The target is the peptidase C-terminal archaeal/bacterial domain-containing protein from Actinomycetes.

Target sequence: MRLNVPAGTRTLTITASGGTGNADLYYSPTTWATTTSSTQRSTGTGNAETLTVANPPAGYNYISLYGSQAFAGASVKVQY

Starting antibody, numbered sequentially along each chain: VH: EVQLVESGGGLVKPGGSLRLSCAASGFTFSDYDMSWVRQTPEKRLEWVATILPDGTPMYFPDSVQGRFTISRDNAKNSLYLQMNSLRAEDTAVYYCARVELIPESPFLDSWGQGTTVTVSS VL: DIVMTQTPLSLSVTPGQPASISCKSSQSPENPIIVIDVNWYLQKPGQSPQLLIYLDSNRASGVPDRFSGSGSGTDFTLKISRVEAEDVGVYYCLQSNVPPGTFGGGTKVEIK

Backbone model:
Amino acid sequence: MRLNVPAGTRTLTITASGGTGNADLYYSPTTWATTTSSTQRSTGTGNAETLTVANPPAGYNYISLYGSQAFAGASVKVQY
Amino acid sequence: EVQLVESGGGLVKPGGSLRLSCAASGFTFSDYDMSWVRQTPEKRLEWVATILPDGTPMYFPDSVQGRFTISRDNAKNSLYLQMNSLRAEDTAVYYCARVELIPESPFLDSWGQGTTVTVSS
Amino acid sequence: DIVMTQTPLSLSVTPGQPASISCKSSQSPENPIIVIDVNWYLQKPGQSPQLLIYLDSNRASGVPDRFSGSGSGTDFTLKISRVEAEDVGVYYCLQSNVPPGTFGGGTKVEIK
């Protein structure tokens, strides 16, 4: 996902939940987030993941879900 | 010239299995995300699965979760889709597609010719 | 999932006349900062889909300049300035920003 983060945002909180399988969250402040381009990640069992980014840059930020195991139906909530 | 050639389609009964293959050429396969996309008899397109260069899978739709597995072999320039517990709703033309990634977004830039999967009693 | 709604379902166009196809995305009311972009594909009769436009407005290599894309927010448009016989087929929009990537239902373009 590409997010247009407002200037002056102190905290970007991303929450994945629901569904089946095992999804992990990946964040990049500069480019589409992948397992190699990400600067932060949240890993665990299931799809319940939370990632908190302090002082994100204004403008485009990137969040991706990739599976350590196959997953489906996960919802992503963004709070800023 | 990018070429993607799918194979392994056929007629299968409900509950059966098929393994689809995609042979890639004309580009550095190991640099690209790869996807399977299917087209139903009603001509609707559904993005089925994506896999990263390192073999990490992405999101599957609920309709195939737990039944389909995507994999790749970069040494063989090959993409695979293992389909288990097949249902009539899985009847479609299955396309192999290359994902181009730019900083802003991924998108499908090249498609194979497709292989037909028919799930029928 | 993001629903992509294409209109019209079909077009019958006199050669040399313009055509316009709309694609509208659903959006999450909880996440207004999420950006949606579209890609456009043409599936000619008996062929696989081919890329026309990526990231709303960029023409893919080899695509004639009579094809143009525009839009932002939730509303996106593909225009063909002068329809030619080779342009017949089904046009699809795709969003690939919010997983899972989702296609519009298609627009069939025919020559009248």
């Amino acid at each position: 996902m590409r997010l247009n983060v407002p200037a002056g945002t102190r905290t970007l909180t991303i929450t994945a939940s629901g569904g089946t399988g095992n999804a992990d969250l990946y964040y990049s402040p500069t480019t589409w987030a992948t397992t190699t381009s990400s600067t932060q990640r949240s890993t665990g069992t299931g799809n319940a993941e939370t990632l908190t980014v302090a002082n994100p840059p204004a403008g485009y930020n990137y969040i991706s879900l990739y599976g350590s195991q196959a997953f489906a139906g996960a919802s992503v909530k963004v709070q800023y | 010239e990018v070429q993607l050639v799918e194979s392994g389609g056929g007629l299968v009964k409900p509950g059966g299995s098929l393994r689809l293959s995609c042979a890639a050429s004309g580009f550095t396969f190991s640099d690209y995300d790869m996807s399977w996309v299917r087209q139903t008899p009603e001509k609707r397109l559904e993005w089925v699965a994506t896999i990263l260069p390192d073999g990490t899978p992405m999101y599957f739709p609920d309709s195939v979760q737990g039944r389909f597995t995507i994999s790749r072999d970069n040494a063989k320039n090959s993409l695979y889709l293992q389909m288990n517990s097949l249902r009539a709703e899985d009847t479609a033309v299955y396309y192999c597609a290359r994902v181009e990634l730019i900083p802003e977004s991924p998108f499908l830039d090249s498609w194979g010719q497709g292989t037909t999967v028919t799930v029928s009693s | 999932d993001i629903v992509m709604t294409q209109t019209p379902l079909s077009l019958s166009v006199t050669p040399g006349q313009p055509a316009s196809i709309s694609c509208k995305s659903s959006q999450s009311p909880e996440n207004p900062i999420i950006v949606i972009d579209v890609n456009w594909y043409l599936q000619k009769p008996g062929q696989s889909p081919q890329l026309l436009i990526y990231l709303d407005s960029n023409r893919a290599s080899g695509v004639p300049d009579r094809f143009s894309g525009s839009g932002s927010g939730t509303d996106f448009t593909l225009k063909i300035s002068r329809v030619e016989a080779e342009d017949v087929g089904v046009y699809y929009c795709l969003q690939s920003n919010v997983p899972p990537g989702t296609f519009g239902g298609g627009t069939k373009v025919e020559i009248k």

Every structure and every verdict on binding below is computed; nothing here has been measured.

## Step 1: heavy serine 105 to asparagine

The first substitution replaces heavy serine 105 with asparagine, in CDR-H3. It comes out behind the reference, here the starting design, in the prediction. Ser105 sits at the edge of target Trp32 and hardly touches it, and Asn105 does no more. Light Val35 even gains packing on target Leu3 and Asn4, so the contacts do not explain the loss. Asparagine's larger polar side chain may simply suit this spot less well. The reference keeps Ser105.

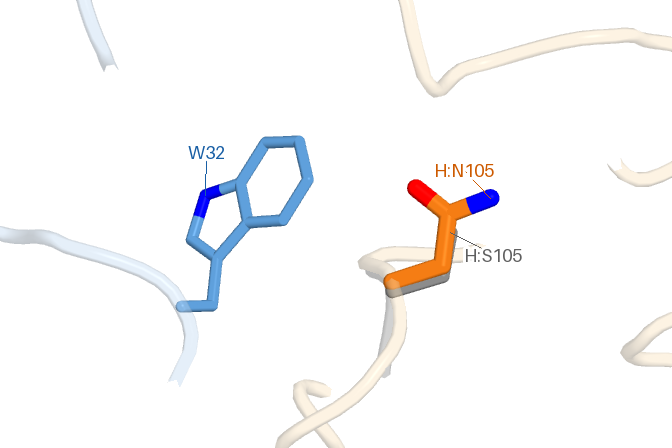
Heavy serine 105 to asparagine beside target Trp32, with the old side chain in gray, the new one in orange and the target residue in blue. In every panel, a dashed line is a polar contact in that particular model; the text goes by what most predictions agree on, which may be fewer bonds.

## Step 2: heavy aspartate 54 to phenylalanine, light asparagine 31 to arginine

This step pairs heavy aspartate 54 to phenylalanine, in CDR-H2, with light asparagine 31 to arginine, in CDR-L1. Computed binding goes down sharply. In the reference, Asp54 hydrogen-bonds to target Thr35, and the Asn31 side chain hydrogen-bonds to the backbone of target Val78. Neither replacement can be placed with confidence, so both polar contacts disappear from the model. Phenylalanine cannot replace a side-chain hydrogen bond, and arginine brings both bulk and charge, but the pair does not show which change does the harm. Neither is kept.

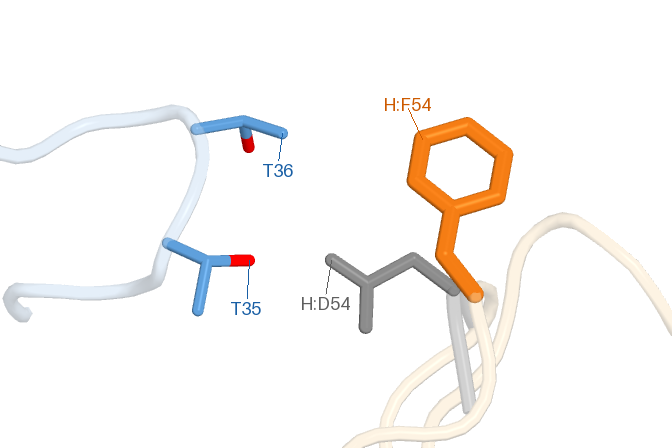
Heavy aspartate 54 to phenylalanine near target Thr35 and Thr36, with the variant laid onto the earlier design's pose.

## Step 3: heavy serine 105 to tryptophan

Heavy serine 105 in CDR-H3 now becomes tryptophan. The substitution is predicted to be strongly deleterious. A small side chain that only grazes target Trp32 gives way to the largest one available, and the model no longer settles on a reliable position for it. The likely reason is size: there seems to be little room for a bulky ring here, even with an aromatic residue on the target nearby. Ser105 stays.

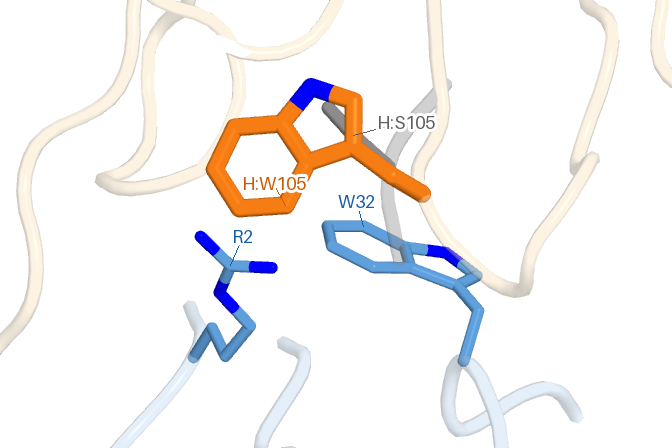
Heavy serine 105 to tryptophan, shown with target Arg2 and Trp32.

## Step 4: light valine 35 to glutamate

In CDR-L1, light valine 35 is replaced by glutamate. The modelled interaction gets much weaker. Val35 packs on target Arg2 and Tyr60, while its backbone hydrogen-bonds with the backbone of Arg2. With Glu35, the model holds no dependable version of these contacts. A negative charge might have been expected to welcome Arg2, but the result suggests that the nonpolar packing of valine matters more at this position. The reference is unchanged.

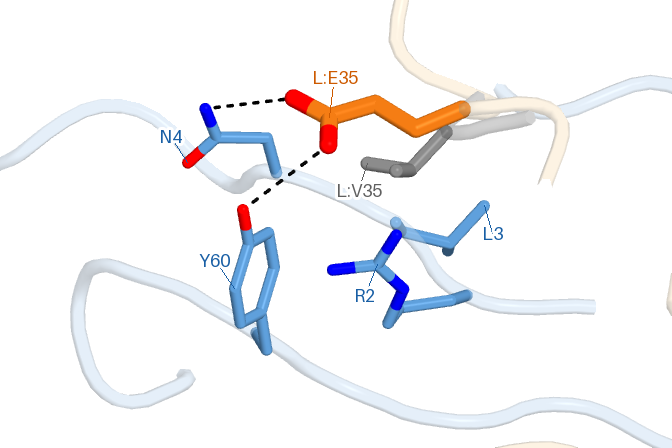
Light valine 35 to glutamate, shown with target Arg2, Leu3, Asn4 and Tyr60.

## Step 5: heavy aspartate 54 to isoleucine

Heavy aspartate 54, in CDR-H2, is changed again, this time alone and to isoleucine. The substitution is predicted to be neutral. The hydrogen bond to target Thr35 goes, and Ile54 finds no lasting contact of its own. Around it the loop trades contacts: heavy Thr56 gains packing on target Gly67 and heavy Met58 on Phe71, while heavy Leu52 loses Thr35 and heavy Pro57 its backbone hydrogen bond with Gly67. These exchanges may offset one another. Losing the Asp54 hydrogen bond therefore seems too little, by itself, to account for the sharp drop in step 2. With no gain to carry forward, Asp54 remains.

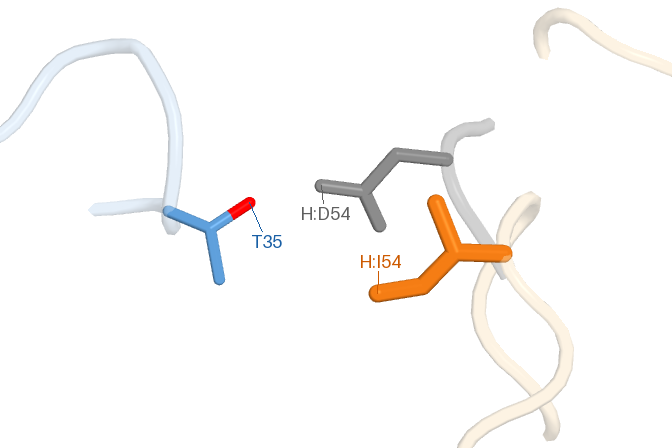
Heavy aspartate 54 to isoleucine, shown with target Thr35.

## Step 6: heavy proline 57 to aspartate

Next along CDR-H2, heavy proline 57 becomes aspartate. It falls behind the reference in the prediction. Pro57 packs on target Gly67 and shares a backbone-to-backbone hydrogen bond with it; Asp57 has no well-defined placement, and both contacts are lost from the model. A charged side chain is probably a poor substitute for a nonpolar one at this contact. Pro57 is retained.

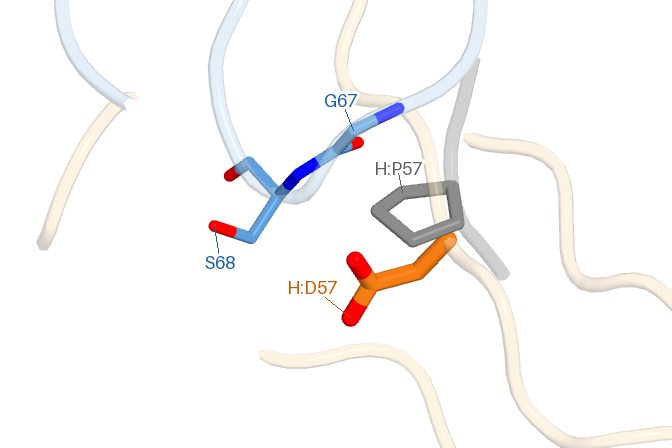
Heavy proline 57 to aspartate, shown with target Gly67 and Ser68.

## Step 7: heavy tyrosine 59 to phenylalanine, heavy proline 106 to threonine, light aspartate 37 to tyrosine

Three substitutions arrive together: heavy tyrosine 59 to phenylalanine in CDR-H2, heavy proline 106 to threonine in CDR-H3, and light aspartate 37 to tyrosine in CDR-L1. Computed binding goes down. Tyr59 packs on target Phe71 and Ala72, whereas Phe59 has no stable contact. Thr106 still packs on target Trp32, as proline does. Asp37 gives up its salt bridge with target Arg2, and Tyr37 instead packs on Phe71 and hydrogen-bonds to its backbone. The antibody also docks differently, so the loss cannot be pinned on one residue, though giving up a charge pair with Arg2 is a plausible part of it. None of the three is carried forward.

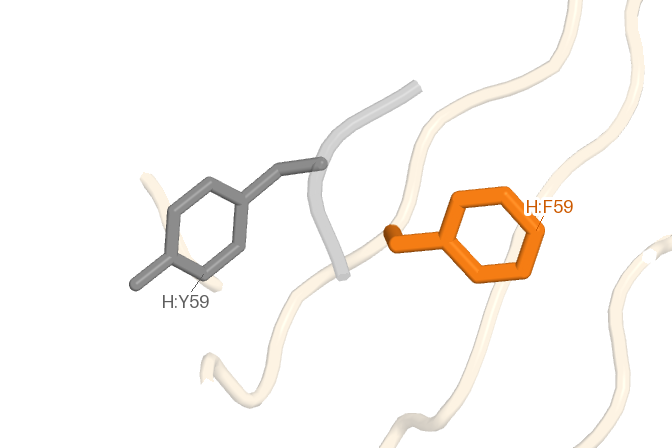
Heavy tyrosine 59 to phenylalanine, with the old binder laid onto the new pose and no target residue close enough to be drawn.

## Step 8: heavy tyrosine 59 to glutamine, heavy proline 106 to leucine

The same two heavy-chain positions change again, tyrosine 59 to glutamine and proline 106 to leucine. This pair comes out ahead in the prediction. Gln59 keeps the packing on target Phe71 and Ala72, and its side chain adds a hydrogen bond to the backbone of target Ala74. Leu106 packs on target Trp32, as proline did. Glutamine's polar end probably helps by reaching a backbone partner that tyrosine did not, but the pair leaves each share open. Both substitutions enter the reference.

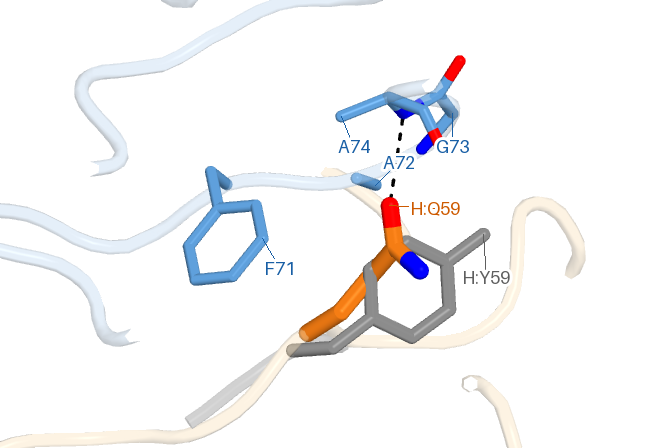
Heavy tyrosine 59 to glutamine, shown with target Phe71, Ala72, Gly73 and Ala74.

## Step 9: heavy glutamine 59 to tyrosine, heavy glutamate 104 to aspartate

Here heavy glutamine 59 goes back to tyrosine, and heavy glutamate 104, in CDR-H3, becomes aspartate. The modelled interaction gets weaker. Tyr59 still packs on target Phe71 and Ala72 but lacks the hydrogen bond to Ala74. Asp104, by contrast, looks richer than Glu104: it keeps the packing on target Arg2 and adds a salt bridge with it, plus a hydrogen bond to target Tyr62. Those gains do not rescue the design, and losing glutamine's polar contact may be why. The reference keeps Gln59 and Glu104.

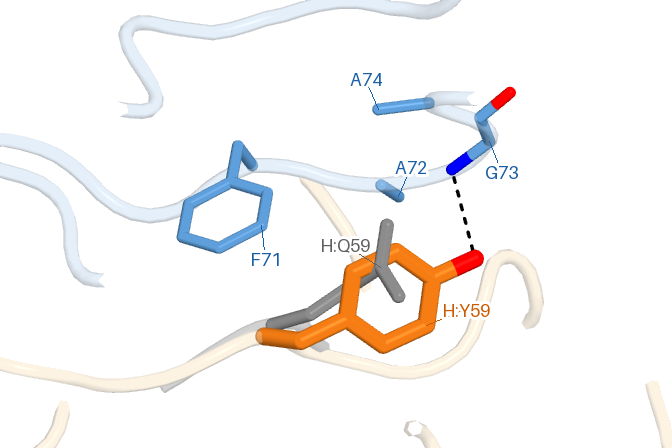
Heavy glutamine 59 to tyrosine, shown with target Phe71, Ala72, Gly73 and Ala74.

## Step 10: heavy aspartate 33 to phenylalanine

Heavy aspartate 33, in CDR-H1, is replaced by phenylalanine. The substitution is predicted to be beneficial. Asp33 makes no lasting contact with the target, while Phe33 packs on target Thr34. A neutral aromatic ring likely offers packing surface that a small charged side chain could not. Phe33 joins the reference.

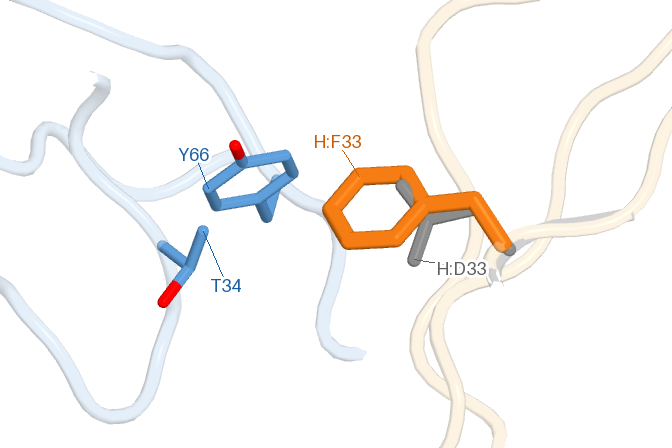
Heavy aspartate 33 to phenylalanine, shown with target Thr34 and Tyr66.

## Step 11: heavy serine 105 to glycine

Heavy serine 105 is tried once more, now as glycine. Predicted binding stays about level. Gly105 grazes target Trp32 just as serine does. Elsewhere, heavy Gln65 exchanges target Thr20 for Phe71, and heavy Glu104 loses its packing on Arg2. Serine's hydroxyl seems to contribute little, in keeping with a position that tolerates small residues. Ser105 stays in the reference.

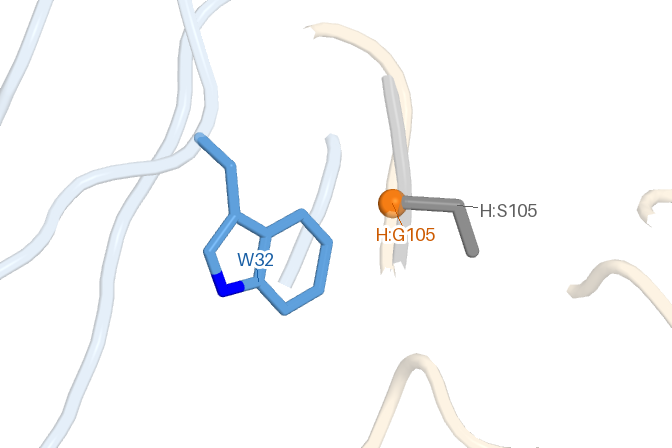
Heavy serine 105 to glycine, shown with target Trp32.

## Step 12: heavy proline 103 to leucine, light proline 99 to phenylalanine

Two prolines change, heavy 103 in CDR-H3 to leucine and light 99 in CDR-L3 to phenylalanine. The design drops far behind the reference in the prediction. Pro103 shares a backbone-to-backbone hydrogen bond with target Trp32, and light Pro99 packs on target Met1; neither replacement holds a steady contact. Heavy Phe33 also loses target Thr34, and heavy Leu52 and Thr56 lose Thr35. Larger side chains may disturb both loops, but the two effects cannot be separated. Both prolines are kept.

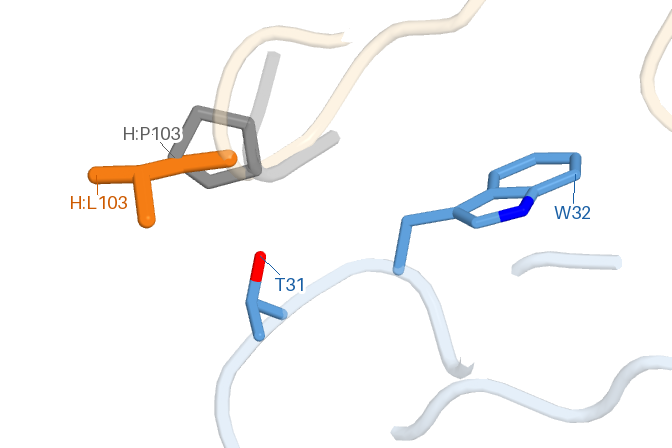
Heavy proline 103 to leucine, shown with target Thr31 and Trp32.

## Step 13: heavy leucine 101 to tyrosine, heavy serine 105 to phenylalanine, light serine 96 to glutamine

This step combines heavy leucine 101 to tyrosine and heavy serine 105 to phenylalanine, both in CDR-H3, with light serine 96 to glutamine in CDR-L3. Together they are predicted to be strongly deleterious. Leu101 packs on target Trp32; Tyr101 instead hydrogen-bonds to the Trp32 backbone and packs on Thr34. Positions 105 and 96 still only skim Trp32, and heavy Glu104 loses Arg2. Bulk at position 105 is a likely contributor, given step 3, though no single change can be blamed. The reference stands.

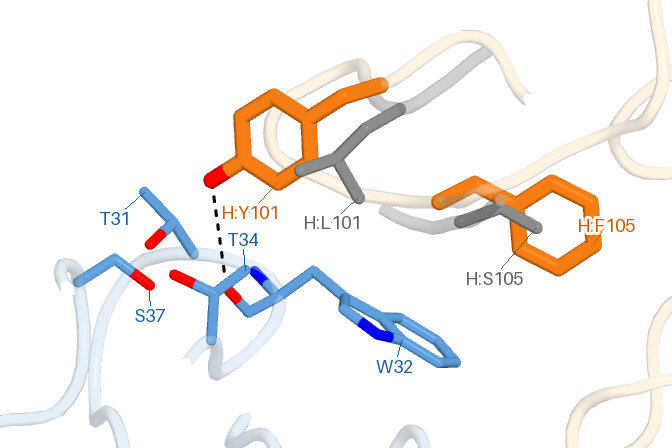
Heavy leucine 101 to tyrosine and heavy serine 105 to phenylalanine, shown with target Thr31, Trp32, Thr34 and Ser37.

## Step 14: heavy glutamine 59 to tyrosine

Heavy glutamine 59 returns to tyrosine, this time with nothing else altered. It comes out behind. Tyr59 packs on target Phe71 but loses Ala72 and the hydrogen bond to the Ala74 backbone. This isolates the position and supports the idea that glutamine's polar group is useful here. Gln59 remains.

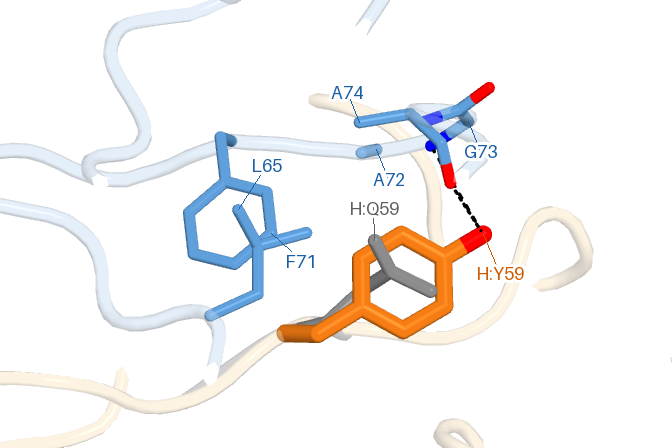
Heavy glutamine 59 to tyrosine, shown with target Leu65, Phe71, Ala72, Gly73 and Ala74.

## Step 15: heavy proline 57 to isoleucine, heavy methionine 58 to leucine, light asparagine 31 to glutamine

Three substitutions are made: heavy proline 57 to isoleucine and methionine 58 to leucine, both in CDR-H2, and light asparagine 31 to glutamine in CDR-L1. Computed binding goes up. Ile57 keeps the backbone hydrogen bond with target Gly67 and shifts its packing to Gln69 and Ala70. Leu58 packs on target Tyr66, as methionine did. The Gln31 side chain hydrogen-bonds to the backbones of both Val76 and Val78, where asparagine reached only Val78. More nonpolar surface at 57 and a longer amide at 31 both plausibly help, but their shares are unresolved. All three are carried forward.

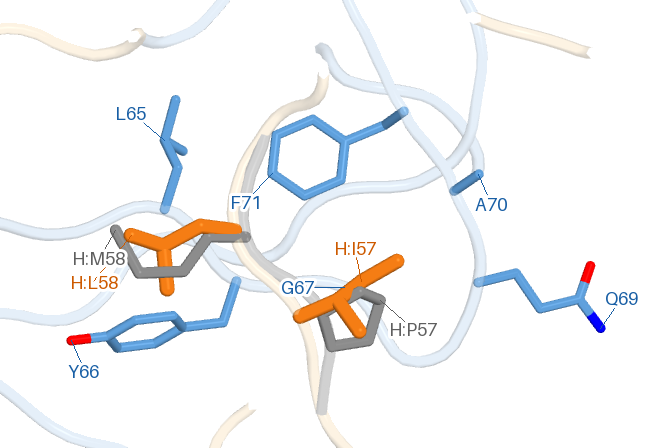
Heavy proline 57 to isoleucine and heavy methionine 58 to leucine, shown with target Leu65, Tyr66, Gly67, Gln69, Ala70 and Phe71.

## The final design

The best design overall is the one from step 15, predicted to be far ahead of the start. It carries heavy Phe33, Ile57, Leu58, Gln59 and Leu106, and light Gln31.

Final antibody: VH: EVQLVESGGGLVKPGGSLRLSCAASGFTFSDYFMSWVRQTPEKRLEWVATILPDGTILQFPDSVQGRFTISRDNAKNSLYLQMNSLRAEDTAVYYCARVELIPESLFLDSWGQGTTVTVSS VL: DIVMTQTPLSLSVTPGQPASISCKSSQSPEQPIIVIDVNWYLQKPGQSPQLLIYLDSNRASGVPDRFSGSGSGTDFTLKISRVEAEDVGVYYCLQSNVPPGTFGGGTKVEIK

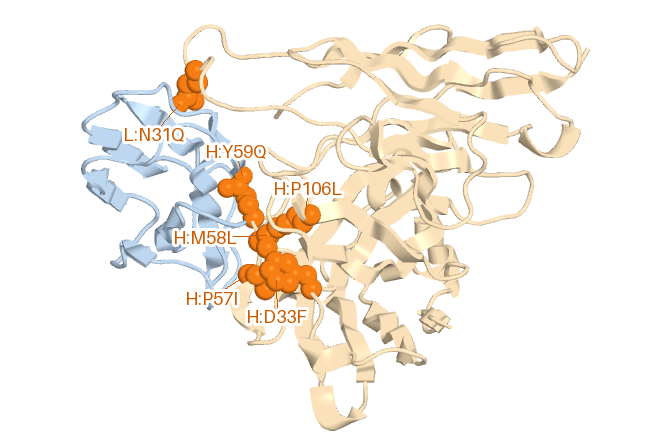
The whole final complex, with the target in pale blue, the binder in pale orange and the side chains that differ from the start as orange spheres.

## What this target wants from a binder

The predictions favor a heavy chain that packs nonpolar side chains along target Thr34, Tyr66 and Gln69 to Ala70. Phenylalanine at heavy 33 is the clearest case, since it was tested alone. At heavy 57, a nonpolar residue is favored over aspartate, though isoleucine's advantage over proline was seen only in company. Heavy 59 calls for glutamine, which packs and also hydrogen-bonds to the Ala74 backbone; tyrosine is worse there even on its own.

Around target Trp32, leucine at heavy 101 and 106 and proline at 103 make a workable set, with none of them tested singly. Heavy 105 should stay small: serine and glycine are level, asparagine is worse, and tryptophan is much worse.

On the light chain, position 35 needs a nonpolar residue such as valine, not glutamate. Aspartate at 37 pairs with target Arg2 and is best kept, while glutamine at 31 looks promising; both judgments rest on combined changes. The hydrogen bond from heavy Asp54 appears dispensable.